Editing a minibinder against 6-carboxy-5,6,7,8-tetrahydropterin synthase

The target is 6-carboxy-5,6,7,8-tetrahydropterin synthase from Bacteroidota: MASRIKISLKNEMTAYFAFFQITVLTSLSMLSVTKIFRFEMAHALNGYQGPCRFIHGHSYELHVSICPVHTSHEYIPAPGILYDFKELKKLVQETVISRLDHHLVLSAEYMEKEKPQQTEENLFIMDAEPSAENLLLWIRHNLLIILPASIKLHALRLYETKDSYAEWRSE

The starting binder is: VSEQTRRDLEQLERMMRFAEQYPDYNADAVLAQLERLRRRNRGHKELQRAIAAFMAFVRAQARRRQ

Structure prediction before any mutation:
Amino acid sequence: MASRIKISLKNEMTAYFAFFQITVLTSLSMLSVTKIFRFEMAHALNGYQGPCRFIHGHSYELHVSICPVHTSHEYIPAPGILYDFKELKKLVQETVISRLDHHLVLSAEYMEKEKPQQTEENLFIMDAEPSAENLLLWIRHNLLIILPASIKLHALRLYETKDSYAEWRSE
Amino acid sequence: VSEQTRRDLEQLERMMRFAEQYPDYNADAVLAQLERLRRRNRGHKELQRAIAAFMAFVRAQARRRQ
Repeated sequence: MASRIKISLKNEMTAYFAFFQITVLTSLSMLSVTKIFRFEMAHALNGYQGPCRFIHGHSYELHVSICPVHTSHEYIPAPGILYDFKELKKLVQETVISRLDHHLVLSAEYMEKEKPQQTEENLFIMDAEPSAENLLLWIRHNLLIILPASIKLHALRLYETKDSYAEWRSE
Repeated sequence: VSEQTRRDLEQLERMMRFAEQYPDYNADAVLAQLERLRRRNRGHKELQRAIAAFMAFVRAQARRRQ
């Protein structure tokens, strides 16, 4: 039975049913799937008034959520998956994790001002301070470039500690 | 043009557009993906030329950021 409003229920019940219908339809249209990645990275923040201006490390956890390009209320045709998690793993690993995992990440400004003696091949110089927020934006830029046009990047979440994270969500 | 070729052309166009908009990407990863597209489309001379041109752009962009 369609969840359409019956004419005899025009008062508050009519508005109530319409509200729940919109909520349910919106929820069904927002299917997403998420793959979680973990990596170890060291960084320092130029201009911070505290210990974060010195080189230190975190165990990061990255959540990559993708969704369909077009909303649908229908089941996904065979094989029934939005995108192969093995392929998503490969793309994110090669594009993002390989650049961050076991790397020291410093801004170009930090390098100019502090002139640290870092000659390791695992140094990544970013254009911005490598805060969780800016790392997340850099991750987003890379995934927008590399992900196939058949899927949409839905959301990203980057935990810098167990209890704190930066999040980006698509419109 | 085949459906696969059309999808690969769309993928290449999207990659080029976003790489121009967000120039701070991982160049090595983009080059690796372009090589996969090149291998999949060996018989398509125009697509091969476009991929080669974009690979040259990516390499030039990476050199400027060193």

Every structure and binding effect described here is a computational prediction, not a measurement.

What does R14->K + F18->L + K45->R do to the starting binder? In helix 1, R14 rests on target A149 and F18 on target L144 and I145, while K45 in helix 3 has no lasting contact. The candidate is superior by the score and becomes the template, the design that receives further edits. L18 keeps both hydrophobic partners, R45 stays unengaged, and binder N26 gains contact with target R99. K14 hydrogen-bonds to the backbone of target L144 and L147, a plausible source of the gain, though no edit is isolated.

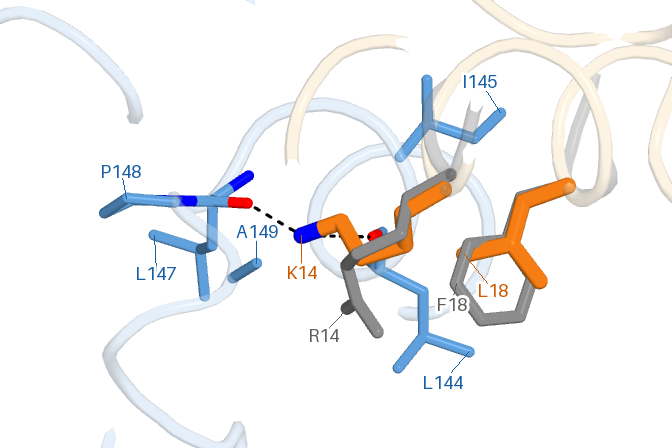
R14->K + F18->L near target L144, I145, L147 and A149, with old side chains gray, new ones orange and target residues blue. Throughout, dashed lines are the polar contacts of just the one model drawn; the text follows the consensus of the predictions, so the two can differ.

How does A19->V + R36->K fare? A19 in helix 1 grazes target I145, and R36 in helix 2 forms a salt bridge with target E94, close to target K90. By the score it is inferior, so the template stands. V19 sits against target I145, but K36 loses the bridge while remaining near the like charge, which may leave repulsion uncompensated.

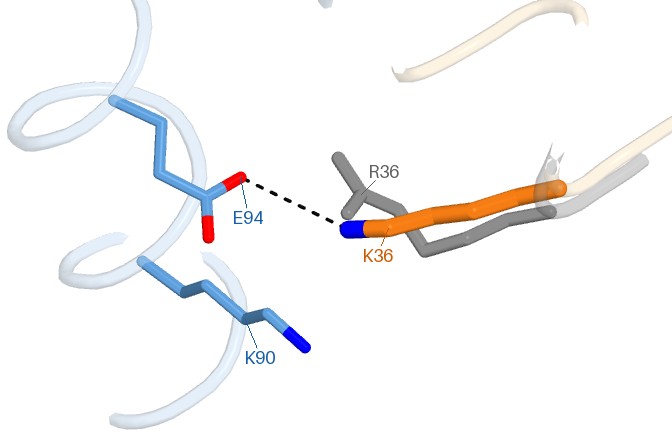
R36->K beside target K90 and E94.

What follows from M15->I + V30->I? M15 in helix 1 lies against target I145, and V30 in helix 2 brushes target I145 and I146. The pair is predicted to be severely damaging, and the binder can no longer be placed reliably. Isoleucine branches near the backbone and may fit poorly where flexible methionine lay, but added bulk at position 30 could also matter.

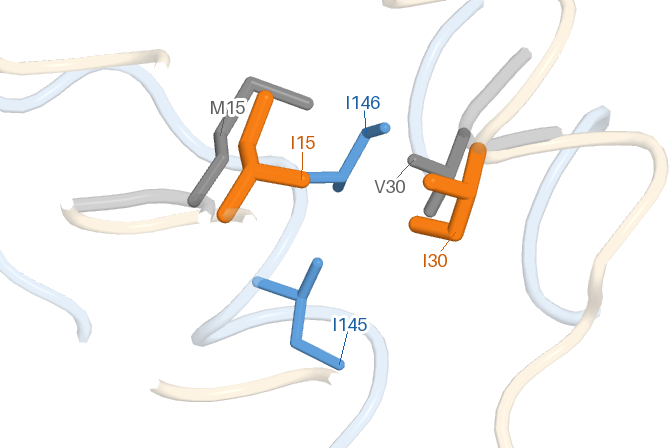
M15->I + V30->I beside target I145 and I146.

Does shortening a polar side chain with Q11->S matter? Q11 in helix 1 touches target P148 and hydrogen-bonds to the backbone of target L147 and A149. The edit is predicted to be advantageous and joins the template. S11 keeps only the bond to target A149, while binder N26 gains one to the backbone of target E94. Perhaps the smaller residue lets the binder settle more comfortably.

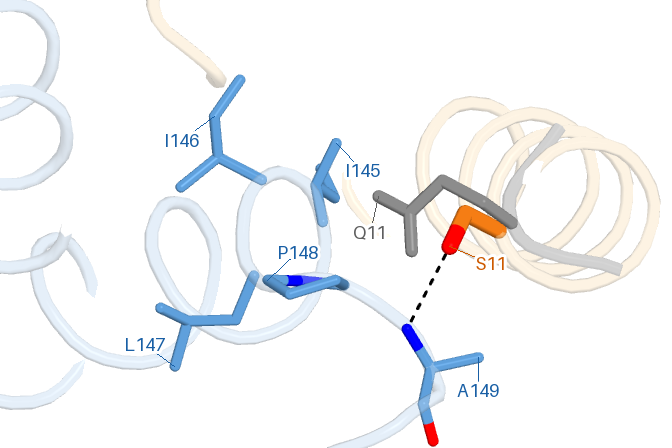
Q11->S beside target L147, P148 and A149.

What about A27->D + R65->G? A27 in helix 2 just reaches target R99, and R65 in helix 3 makes a salt bridge with target D127. This candidate is far inferior by the score and has no dependable placement. An aspartate near arginine looks attractive, but losing the bridge and putting glycine in a helix may outweigh any benefit.

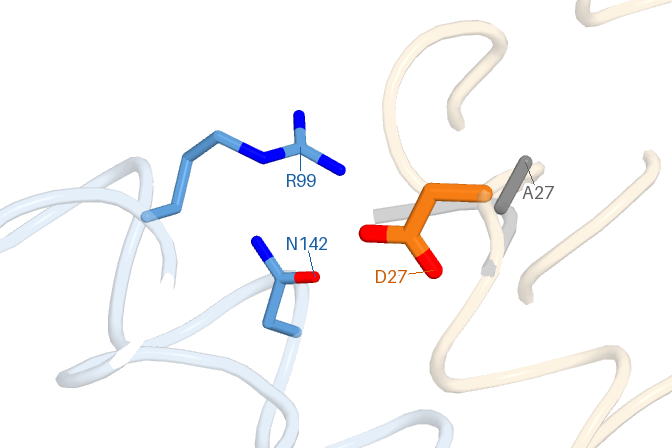
A27->D near target R99 and N142, overlaid on the template's pose.

How does the interface respond to E10->Q + A29->V? E10 in helix 1 skims target A149, and A29 in helix 2 sits against target T95. Heavy damage is predicted. Q10 remains peripheral, V29 additionally reaches target I146, and binder Y22 gains a hydrogen bond to target R140. However, binder N26 loses its bonds to target E94 and R99, suggesting that the larger valine displaces the neighboring loop.

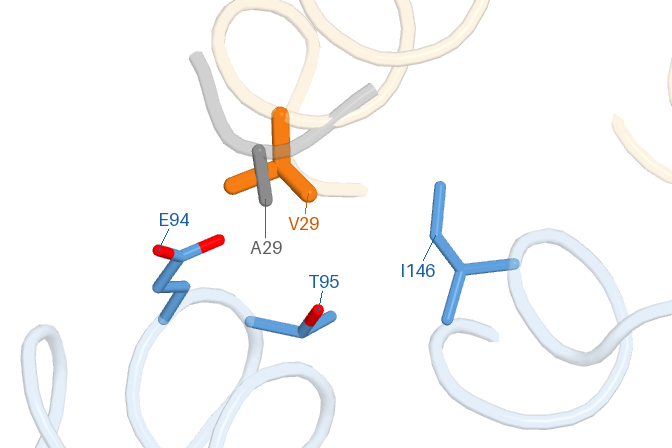
A29->V among target E94, T95 and I146.

Where does Y22->F + A29->S + R36->Y lead? Y22, in the loop after helix 1, leans on target H141, while A29 meets target T95 and R36 pairs with target E94. The result is far inferior by the score, with no trustworthy bound arrangement. Tyrosine cannot replace the salt bridge, though removing a hydroxyl at 22 or adding one at 29 may contribute too.

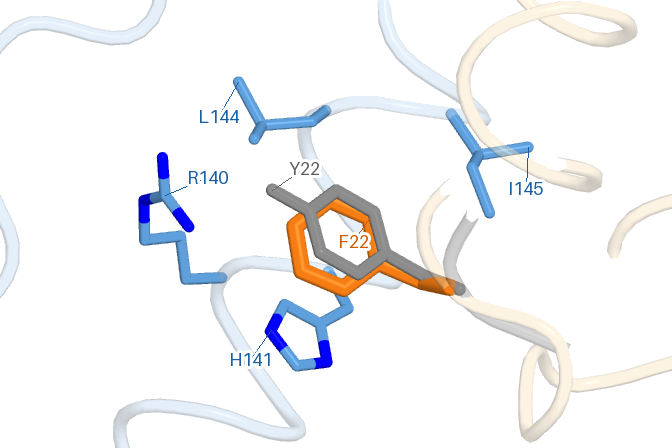
Y22->F near target R140, H141 and L144, overlaid on the template's pose.

What is the effect of N26->L + A27->I + R65->Q? The binder's loop residue N26 hydrogen-bonds to target R99, to the backbone of target E94 and T95, and through its own backbone to target N142. A27 grazes target R99, and R65 pairs with target D127. These edits are predicted to be very damaging, leaving the binder's position uncertain. Leucine's side chain cannot hydrogen-bond and glutamine has no charge, so lost polar contacts are a likely cause.

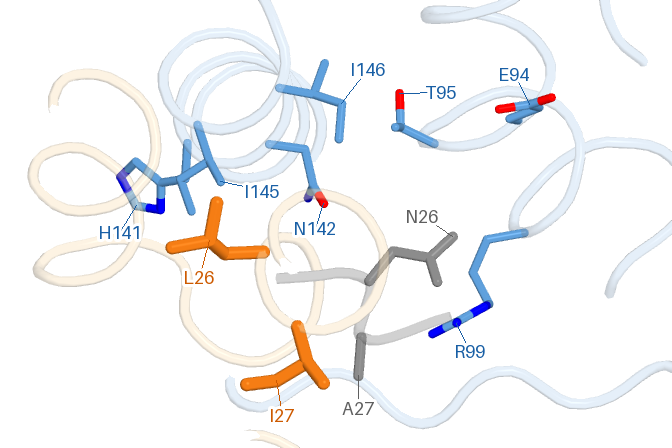
N26->L + A27->I near target E94, T95, R99 and N142, overlaid on the template's pose.

Do the conservative edits M15->L + R36->K make a difference? M15 contacts target I145, and R36 bridges to target E94. By the score the candidate is greatly inferior, and no convincing complex emerges. Lysine failed to hold that bridge earlier, and leucine may not match methionine's shape, so either could be responsible.

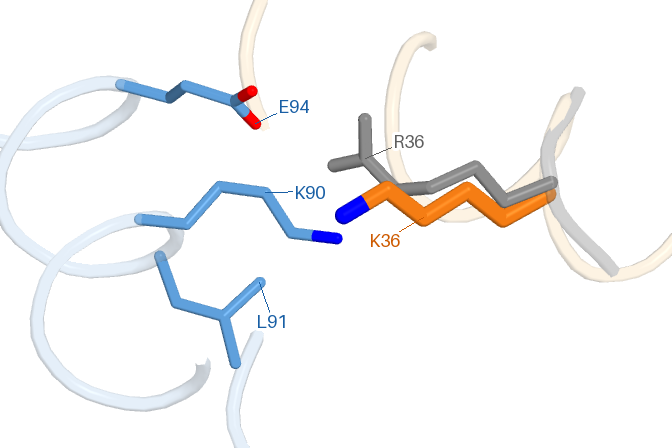
R36->K near target K90, L91 and E94, overlaid on the template's pose.

What happens with L18->F + N26->D? L18 covers target L144 and I145, and N26 bonds to target E94, T95, R99 and N142. The prediction is severe damage, without a reliable docking position. Phenylalanine was accommodated in the starting binder, which points suspicion at aspartate: it resembles asparagine in shape, but its side chain cannot donate hydrogen bonds to backbone carbonyls.

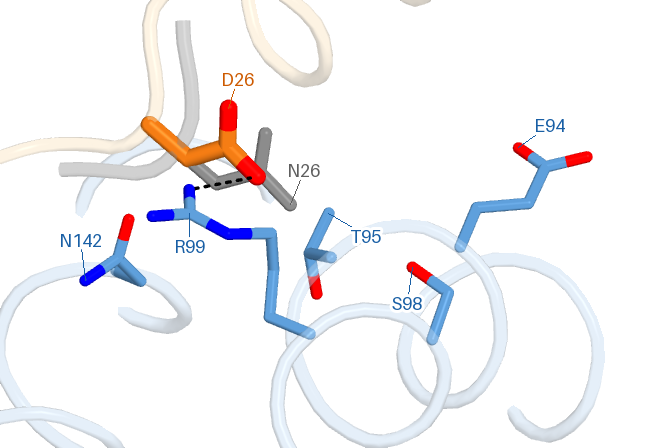
N26->D among target E94, T95, R99 and N142.

How does helix 2 take A27->P + A29->G? A27 lightly touches target R99, and A29 rests on target T95. The pair is predicted to be tolerated, coming out about level, and the template is unchanged. P27 has no persistent contact, and G29 only skims target E94, T95 and I146. Binder N26 loses its hydrogen bond to target R99 but now meets target W138. Proline often suits a helix's first turn, which may explain its acceptance.

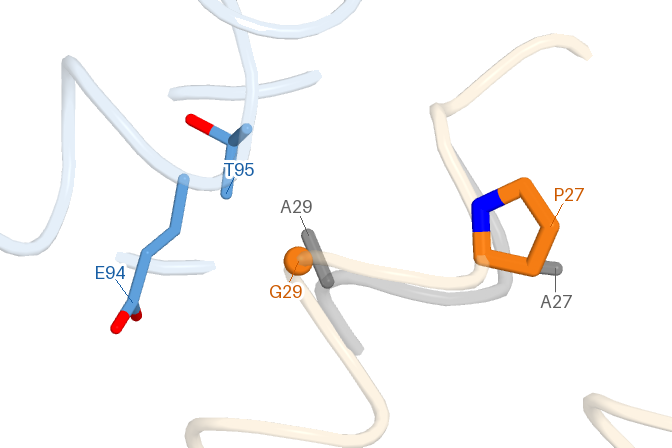
A27->P + A29->G near target E94 and T95.

What comes of editing the loop with D24->N + Y25->L + N26->L? D24 makes a backbone hydrogen bond to target W138 near the like charge of target D127, Y25 lies on target I145, and N26 holds its polar network. The candidate is far inferior by the score and cannot be positioned with confidence. Any relief of repulsion is probably outweighed by losing the asparagine's bonds or the aromatic contact.

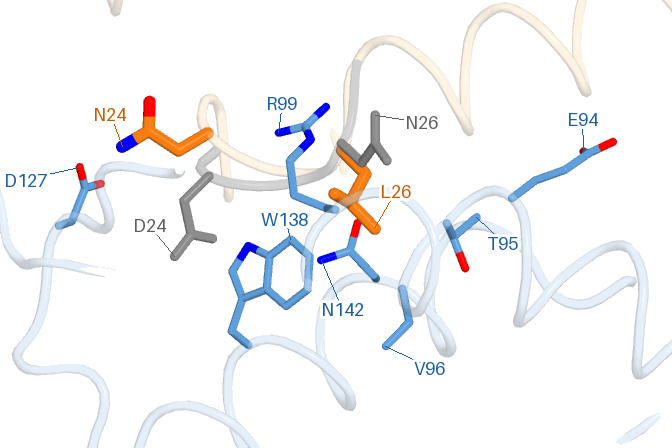
D24->N + N26->L near target E94, R99, D127 and W138, overlaid on the template's pose.

What does A19->V do alone, given the alanine's faint contact with target I145? It is predicted to be highly damaging, and the binding arrangement becomes uncertain. Space may be tight, or valine may suit the helix less well. The contacts do not explain why the earlier candidate with V19, which also had Q11 and K36, kept a defined position.

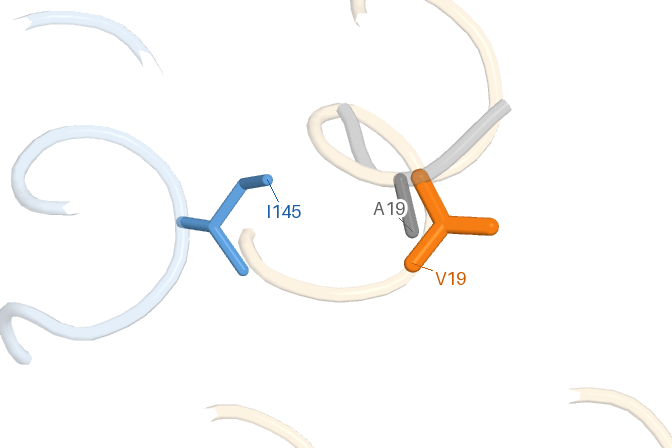
A19->V beside target I145, overlaid on the template's pose.

And K14->V? The lysine hydrogen-bonds to the backbone of target L144 and L147. This single edit leaves the candidate far inferior by the score. V14 makes only glancing contact with target L144. The position seems to need a long donor that fits the carbonyls where the target helix ends, forming bonds that even the original arginine did not make.

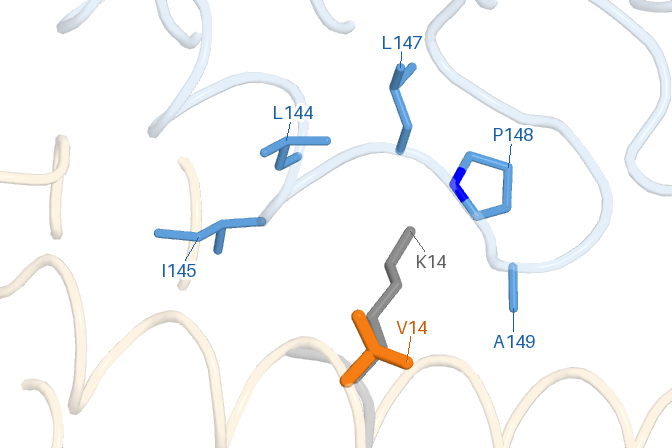
K14->V beside target L144 and L147.

How does M15->S, replacing the methionine against target I145, turn out? The predicted damage is large. S15 still touches target I145 and even hydrogen-bonds to its backbone, while binder N26 no longer nestles against target R99. A new polar bond apparently cannot replace methionine's larger hydrophobic surface.

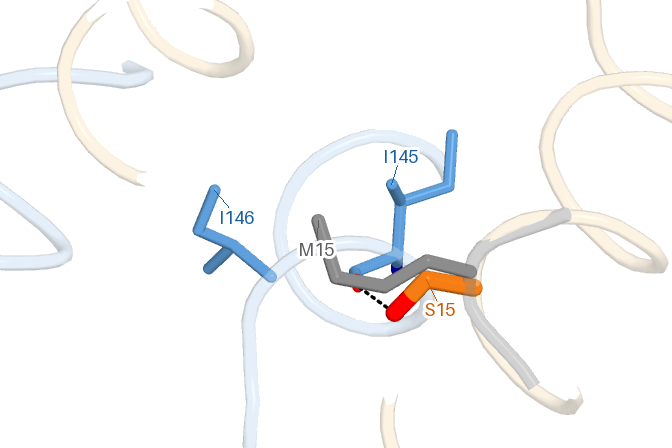
M15->S beside target I145 and I146.

What should we expect from E10->M + L18->A + R36->Y? E10 brushes target A149, L18 spans target L144 and I145, and R36 pairs with target E94. By the score, the combination is far inferior. M10 stays marginal, A18 retains only target I145, and Y36 disengages. Binder N26 also loses its bond to target E94. The smaller hydrophobic patch and missing salt bridge probably outweigh new contacts from binder K14 and Y22 to target P148 and L144, respectively.

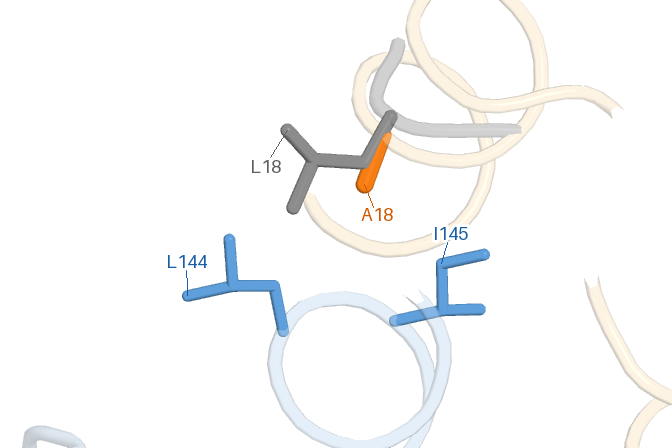
L18->A beside target L144 and I145.

Does R7->L + E20->K change anything, when neither helix 1 residue has a lasting target contact? The pair is predicted to be advantageous and enters the template. L7 now rests on target S150, while K20 remains unengaged. Leucine may extend the interface along the target loop, though an effect of the altered charges cannot be excluded.

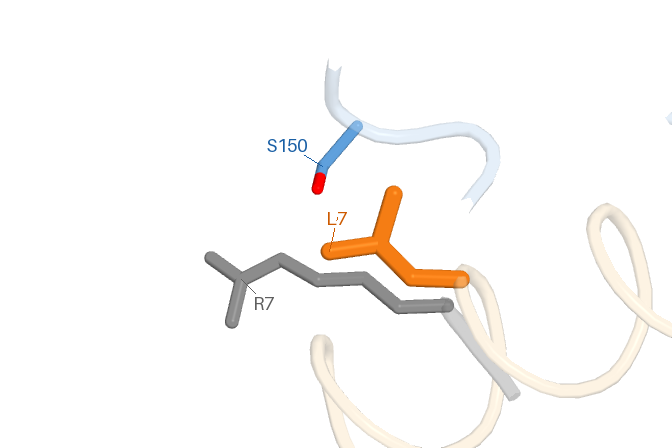
R7->L beside target S150.

The best design, far superior to the start by the score and with a confidently modelled interface, carries R7->L + Q11->S + R14->K + F18->L + E20->K + K45->R: VSEQTRLDLESLEKMMRLAKQYPDYNADAVLAQLERLRRRNRGHRELQRAIAAFMAFVRAQARRRQ

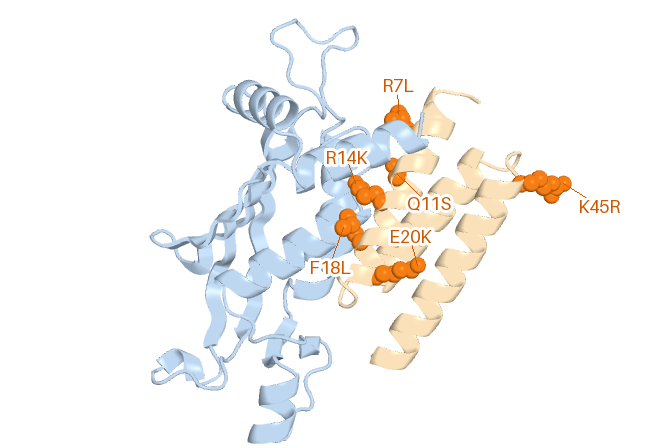
The whole final complex, with the target pale blue, the binder pale orange and side chains that differ from the start as orange spheres.

The predictions favor a binder that surrounds target L144 and I145 with hydrophobic side chains: flexible methionine at 15, leucine at 18 and tyrosine at 25, with a small alanine at 19. Along target L144 to S150, they favor lysine at binder position 14 and serine at 11 for bonds to the backbone, and probably leucine at 7.

Across the rest of the site, they favor asparagine at binder position 26 to link target E94, T95, R99 and N142, a small residue at 29, and arginines at 36 and 65 to pair with target E94 and D127, although these preferences rest on combined edits. The clearest things to avoid are valine at 14 or 19 and serine at 15. Replacing binder N26, enlarging A29 or giving up either salt bridge also looks unfavorable, even when new contacts appear elsewhere.